# An antibody Fv against a Hyphomicrobiales toxin

A tryptophan on one of the target's helices was the landmark of this site, its broad ring lying against the antibody's long CDR-H3 loop. The target was a toxin from Hyphomicrobiales, possibly a single domain of it.

Target sequence: MASANGRLFWSPDAEEDLISAWLYGASEWSPIVADEHLHLLWRTARRLLDHSELGKARDELAPGVRSLPADPHMIFYRIENANIQIVRVLHQREDIDGIFH

Starting Fv: VH: EVQLVESGGGVVQPGRSLRLSCAASGFTISRRIMHWVRQAPGKGLEWVAVILRDGNEKYYADSVKGRFTISRDNSKSTLYLQMNNLRAEDTAVYYCARANVVVRESPFLLSSYLGYWGQGTLVTVSS VL: QSVLTQPPSVSAAPGQKVTISCSGSSSNSRGIVISWYQQLPGTAPKLLIYDNNKRPSGIPDRFSGSKSGTSATLGITGLQTGDEADYYCGTSDLEYMREVFGGGTKLTVL

All structures here were computed, and every effect on binding was judged from a model's assessment of the interface, without any measurement. Antibody residues carry H: or L: for the heavy or light chain and are numbered sequentially along each; target residues have no prefix.

At the start, H:Arg31 and H:Arg32 formed salt bridges with Asp13, and H:Arg53 with Asp17, along an acidic stretch that included Glu16. Nonpolar side chains covered Ile19, Trp22 and Leu23, while H:Phe108 lay against the landmark, Trp42. In each round, a script made replacements in the template, the best design so far.

## The acidic stretch and the light-chain edge

Round 1 combined H:p.Arg53Tyr with L:p.Arg30Lys, and predicted affinity fell. In the template, H:Arg53 in CDR-H2 paired with Asp17 and hydrogen-bonded to the Asp13 backbone, while L:Arg30 in CDR-L1 paired with Asp35. Tyrosine removed a positive charge, whereas lysine kept one on a different head group. The variant could not be placed reliably on the target, so its contacts offered no explanation, and it was dropped.

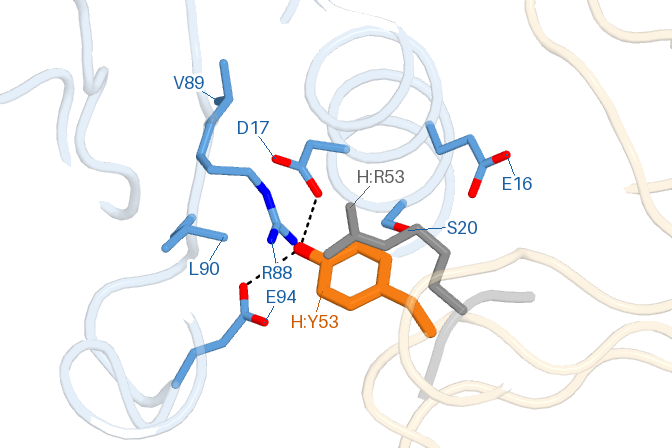
H:p.Arg53Tyr, with the old side chain in gray, the new one in orange, and target residues including Glu16, Asp17 and Arg88 in blue. Throughout, dashed lines are the polar contacts of just the one model drawn; the description keeps to bonds found in a majority of the models.

Round 2 tried L:p.Leu94Ile, which left the modelled interaction about as strong as before. Both isomers rested against Ile19 and Trp22 from CDR-L3, suggesting that this hydrophobic contact tolerated a change in branching. The template kept leucine.

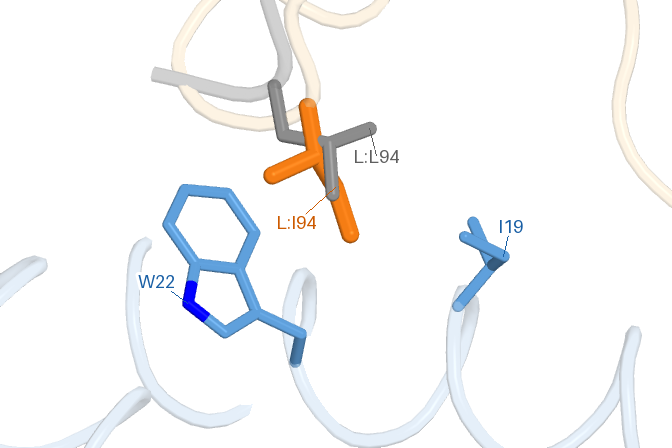
L:p.Leu94Ile beside Ile19 and Trp22.

In round 3, H:p.Arg53Asp came with H:p.Phe108Trp, and the modelled interaction became far weaker. Aspartate put a negative charge where arginine had paired with Asp17, and tryptophan enlarged the CDR-H3 side chain that had met Leu38, His39 and Trp42. Repulsion and crowding were both plausible, but no trustworthy bound arrangement emerged to support either. Neither replacement was kept.

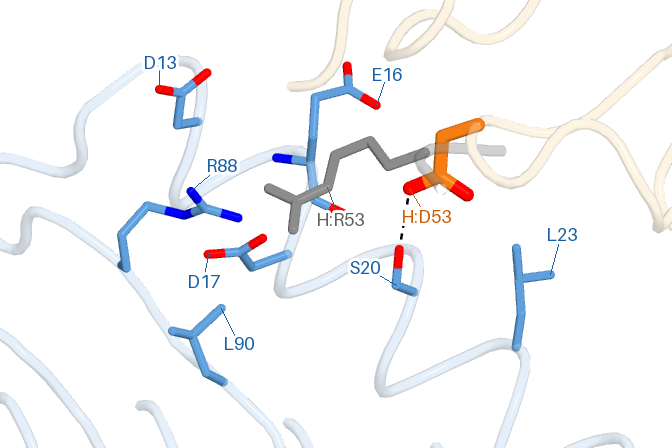
H:p.Arg53Asp with target residues including Asp13, Glu16, Asp17 and Arg88.

## CDR-H3 around Trp42 and Ile19

Round 4 paired H:p.Glu57Leu with H:p.Phe108Pro; predicted affinity rose, and both entered the template. H:Glu57 in CDR-H2 had made no lasting contact, whereas leucine grazed Leu23. H:Pro108 still met His39 and Trp42 but did not reach Leu38, and H:Val103 gained contact with Trp42. Proline may have restrained the loop in a useful shape, or leucine may have suited its nonpolar neighbor better than glutamate did. Their contributions could not be separated.

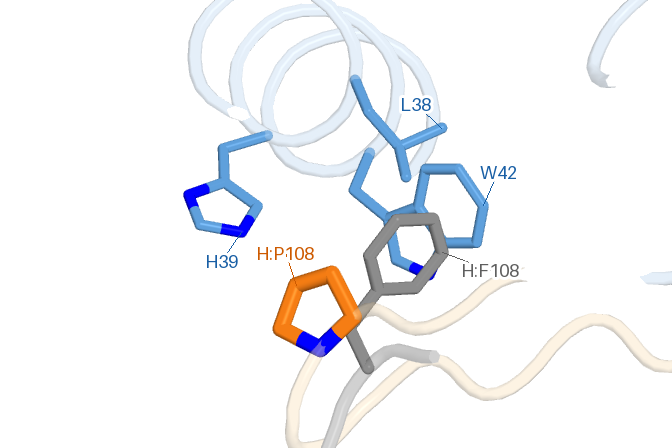
H:p.Phe108Pro beside Leu38, His39 and Trp42.

With H:p.Glu105Asp in round 5, predicted affinity held roughly steady. The shorter acid preserved the salt bridge to Arg46 and the packing against Trp42, to which it added a hydrogen bond. Elsewhere, H:Leu110 reached Trp22 while H:Val103 left Trp42. Either acid apparently served as a partner for Arg46, and the template stayed as it was.

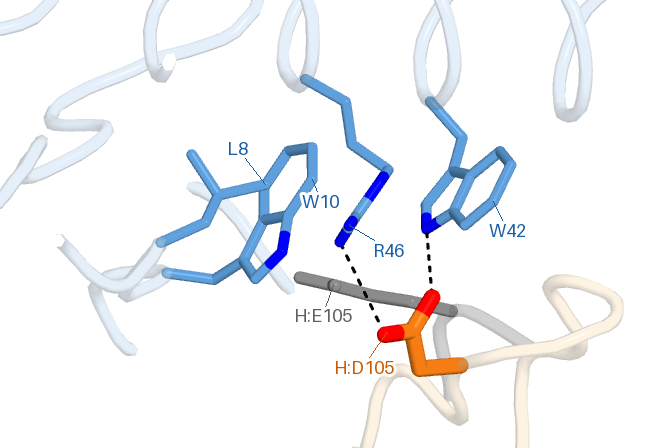
H:p.Glu105Asp with Leu8, Trp10, Trp42 and Arg46.

Round 6 introduced H:p.Val101Pro, with no appreciable change in the modelled interaction. Valine had lain against Glu15 and Ile19, and proline touched Glu16 as well. New contacts appeared elsewhere at Trp22, Tyr24 and Ala26, but H:Ile33 lost its packing against Glu16, H:Val103 against Trp10, and L:Met97 against Ile19. Gains and losses may have cancelled, and valine remained.

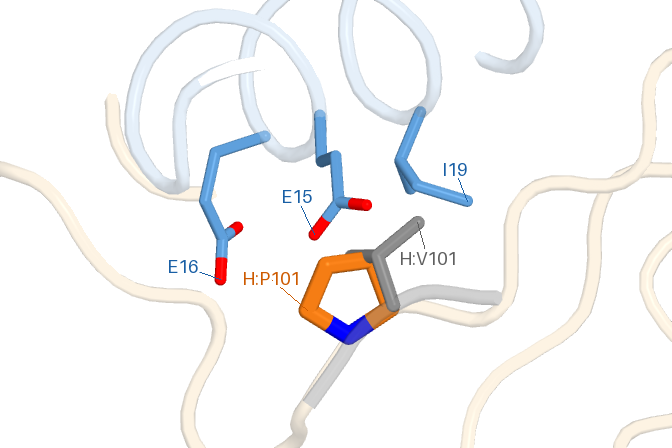
H:p.Val101Pro beside Glu15, Glu16 and Ile19.

## The heavy-chain loops around Glu16

In round 7, H:p.Ile33Thr strengthened the modelled interaction and was carried forward. Isoleucine in this CDR-H1 position had offered a nonpolar surface to Glu16 and Ile19. Threonine instead hydrogen-bonded to Glu16 through both backbone and side chain, and H:Arg53 gained a hydrogen bond to Ser20. A hydroxyl probably suited the Glu16 carboxylate well enough to outweigh the lost packing and the approach of H:Arg31 to the similarly charged Arg88.

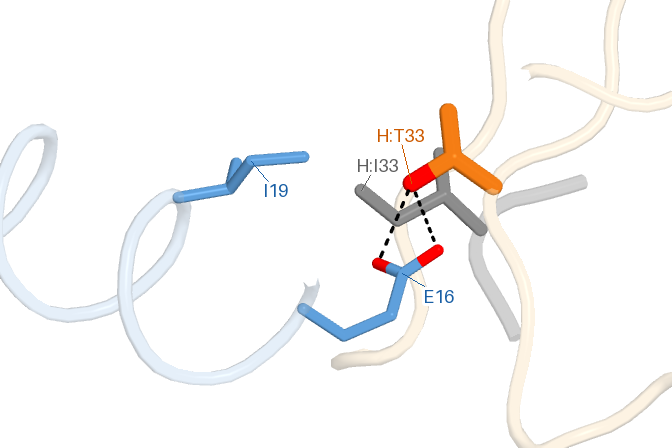
H:p.Ile33Thr beside Glu16 and Ile19.

Round 8 joined H:p.Arg53Ser to H:p.Ser106Glu, and predicted affinity was essentially unchanged. H:Ser53 gave up the Asp17 salt bridge and the Ser20 hydrogen bond, but it hydrogen-bonded to Glu16 and removed a positive charge from beside Arg88. H:Glu106 in CDR-H3 brushed Trp42, where serine had made no consistent contact. Arginine thus seemed dispensable, although its partner replacement could have masked a loss. The pair was not adopted.

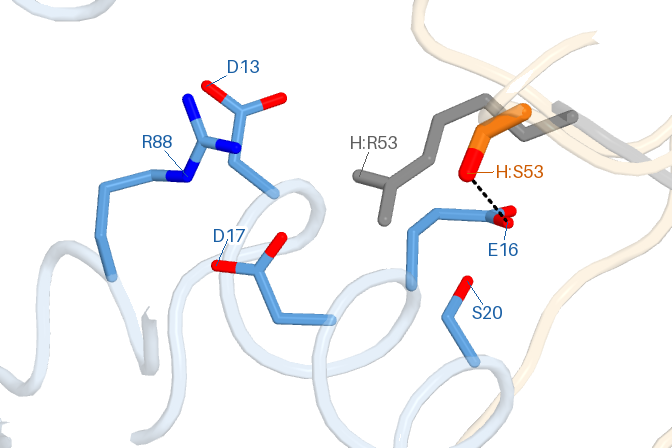
H:p.Arg53Ser with Asp13, Glu16, Asp17, Ser20 and Arg88.

When round 9 combined H:p.Val101Pro with L:p.Asn53Ser, the modelled interaction weakened. Proline again added Glu16 to valine's contacts, while H:Arg32 lost touch with Pro12. Neither L:Asn53 nor its replacement in CDR-L2 engaged the target steadily. The contacts gave no clear cause, and the template was retained.

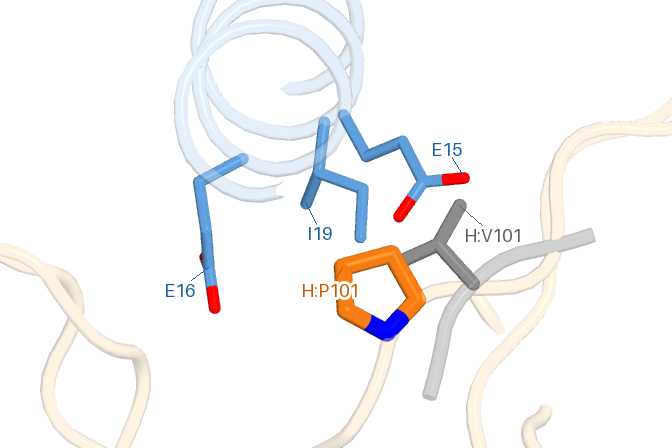
H:p.Val101Pro with target residues Glu15, Glu16 and Ile19.

Round 10 brought together H:p.Thr33Asn, H:p.Asp54Thr and H:p.Val101His, and predicted affinity dropped. H:Asn33 kept the backbone hydrogen bond to Glu16 but lacked threonine's side-chain bond. H:Thr54 in CDR-H2 lost the bond that aspartate had made to Ser20. H:His101 hydrogen-bonded to Glu16 and stayed against Ile19, but left Glu15. The disrupted polar network may have cost more than histidine returned, though no single replacement could be blamed. All were discarded.

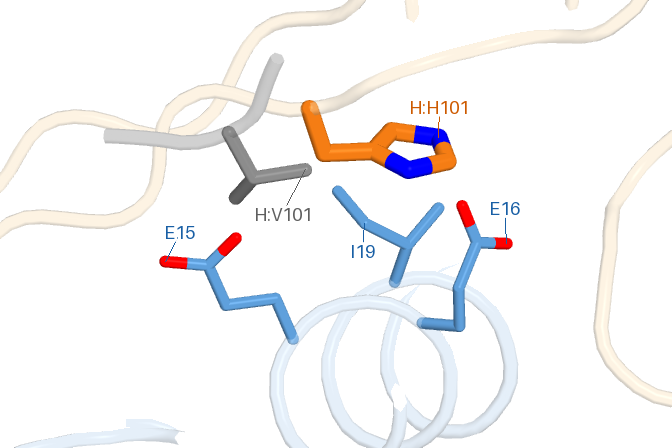
H:p.Val101His beside Glu15, Glu16 and Ile19.

## CDR-H3 and the charged flanks

In round 11, H:p.Glu105Asp, H:p.Ser112Thr and L:p.Val33Ile together raised predicted affinity and became part of the template. H:Asp105 kept the Arg46 salt bridge but no longer lay against Trp42, which gained a backbone hydrogen bond from H:Arg104. H:Thr112 lightly touched Ile19, where serine had had no regular contact, and L:Ile33 in CDR-L1 stayed off the target, as valine had. Since aspartate alone had been neutral in an earlier template, the gain may have depended on the other replacements or on the changed surroundings.

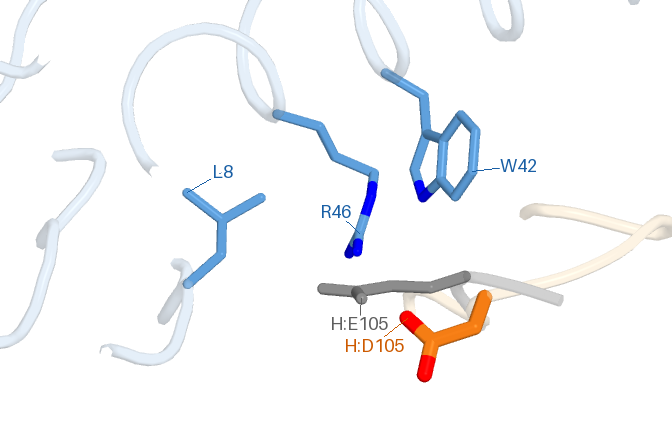
H:p.Glu105Asp beside Leu8, Trp42 and Arg46.

Round 12 applied H:p.Val101Pro alone, and the modelled interaction grew weaker. Proline met Glu15 and Ile19 just as valine had, but H:Thr33 lost its backbone hydrogen bond to Glu16. The backbone bond to Trp42 shifted from H:Arg104 to H:Asp105, and extra packing appeared at Leu38 and Trp22. Proline had now been neutral before H:Thr33 arrived and unfavorable in both designs afterward, suggesting that its constrained backbone fitted the later templates less well. Valine stayed.

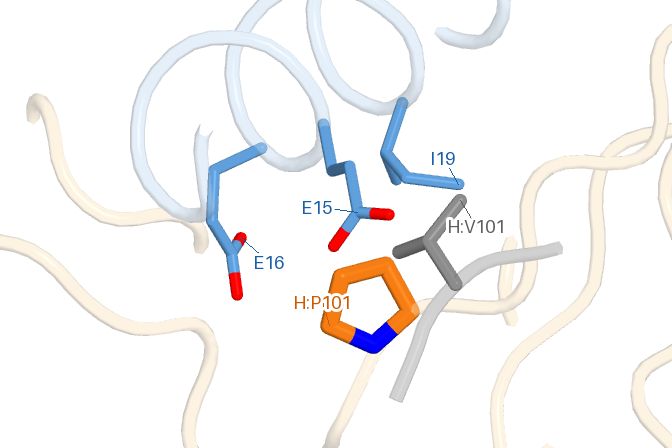
H:p.Val101Pro shown with Glu15, Glu16 and Ile19.

Round 13 made the replacement H:p.Arg53Glu, which lowered predicted affinity and was set aside. Glutamate still touched Glu16, but it lost arginine's hydrogen bonds to Ser20 and the Asp13 backbone, and faced Asp17 with a like charge. The bond from H:Arg104 to Trp42 also disappeared. Because the serine variant had tolerated losing the salt bridge, repulsion from the acidic stretch seemed the likelier cause, consistent with round 3.

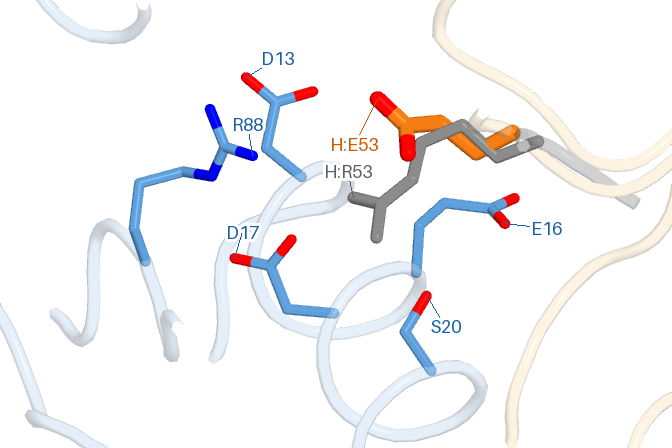
H:p.Arg53Glu with Asp13, Glu16, Asp17, Ser20 and Arg88.

## The light-chain loops and neighboring CDR-H3

Round 14 combined H:p.Arg104Trp, L:p.Arg30Met and L:p.Met97Tyr, and predicted affinity fell sharply. H:Trp104 only skimmed Trp42, without the former backbone hydrogen bond, and neutral L:Met30 lost the Asp35 salt bridge. In CDR-L3, L:Tyr97 kept methionine's contact with Leu23, packed against Ile19 and hydrogen-bonded to its backbone, while H:Leu52 came away from Leu23. The lost polar contacts plausibly outweighed these additions, but the effects were not isolated. None of the replacements was retained.

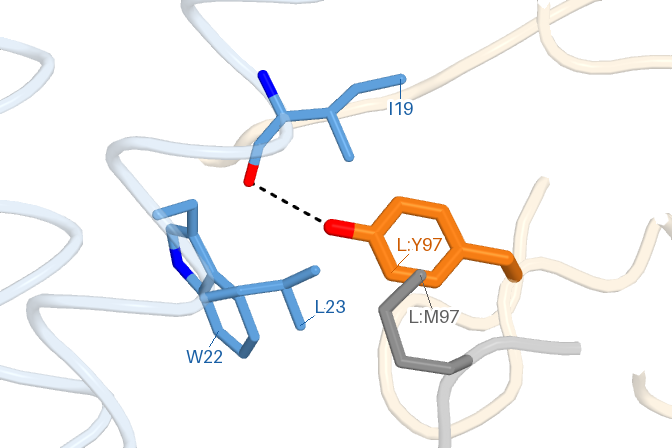
L:p.Met97Tyr beside Ile19, Trp22 and Leu23.

With H:p.Ser111Ala in round 15, the modelled interaction became stronger, and alanine was kept. Neither side chain made persistent contact with the target, and the only gain was a hydrogen bond from H:Arg53 to the Glu16 backbone. Removing the hydroxyl may have helped CDR-H3 settle, but the contacts did not establish a mechanism.

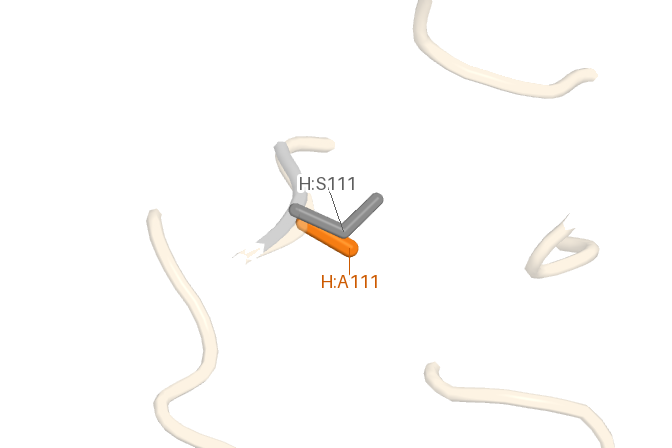
H:p.Ser111Ala, with no target residue near enough to be drawn.

## The whole interface

The round 15 design was the best overall, with a confidently modelled interface and predicted affinity far above that of the start. It carried H:p.Ile33Thr, H:p.Glu57Leu, H:p.Glu105Asp, H:p.Phe108Pro, H:p.Ser111Ala, H:p.Ser112Thr and L:p.Val33Ile.

Final Fv: VH: EVQLVESGGGVVQPGRSLRLSCAASGFTISRRTMHWVRQAPGKGLEWVAVILRDGNLKYYADSVKGRFTISRDNSKSTLYLQMNNLRAEDTAVYYCARANVVVRDSPPLLATYLGYWGQGTLVTVSS VL: QSVLTQPPSVSAAPGQKVTISCSGSSSNSRGIIISWYQQLPGTAPKLLIYDNNKRPSGIPDRFSGSKSGTSATLGITGLQTGDEADYYCGTSDLEYMREVFGGGTKLTVL

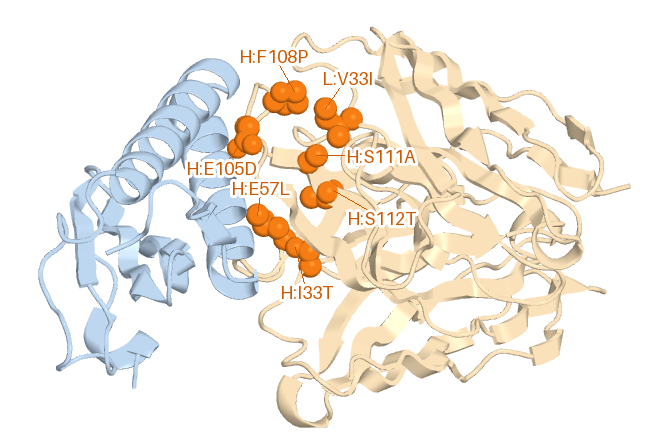
The final complex, with the target in pale blue, the binder in pale orange, and side chains that differ from the start as orange spheres.

Along the acidic stretch, the predictions favored positive charges and hydrogen-bonding groups: H:Arg31 and H:Arg32 at Asp13, H:Arg53 at Asp17, H:Asp54 at Ser20 and, most clearly, the small hydroxyl side chain of H:Thr33 at Glu16. L:Arg30 supplied a matching charge for Asp35.

Over Trp10, Leu18, Ile19, Trp22 and Leu23, the favored design used nonpolar, nonaromatic side chains: H:Leu52, H:Val101, H:Val103, H:Leu110, L:Leu94 and L:Met97, though several were never varied. At Trp42, it used a backbone hydrogen bond from H:Arg104 and packing from H:Leu109, which also covered Leu38 and His39. H:Asp105 and H:Pro108 were not among the final contacts, so loop shape may have mattered as much as any individual pairing there.

The predictions disfavored an acid in place of H:Arg53, proline in place of H:Val101 in the later templates, and the combinations that stripped polar contacts from Glu16 and Ser20 or from Asp35 and Trp42. Every round that introduced a tyrosine or tryptophan also lowered predicted affinity, although those replacements were never tested alone.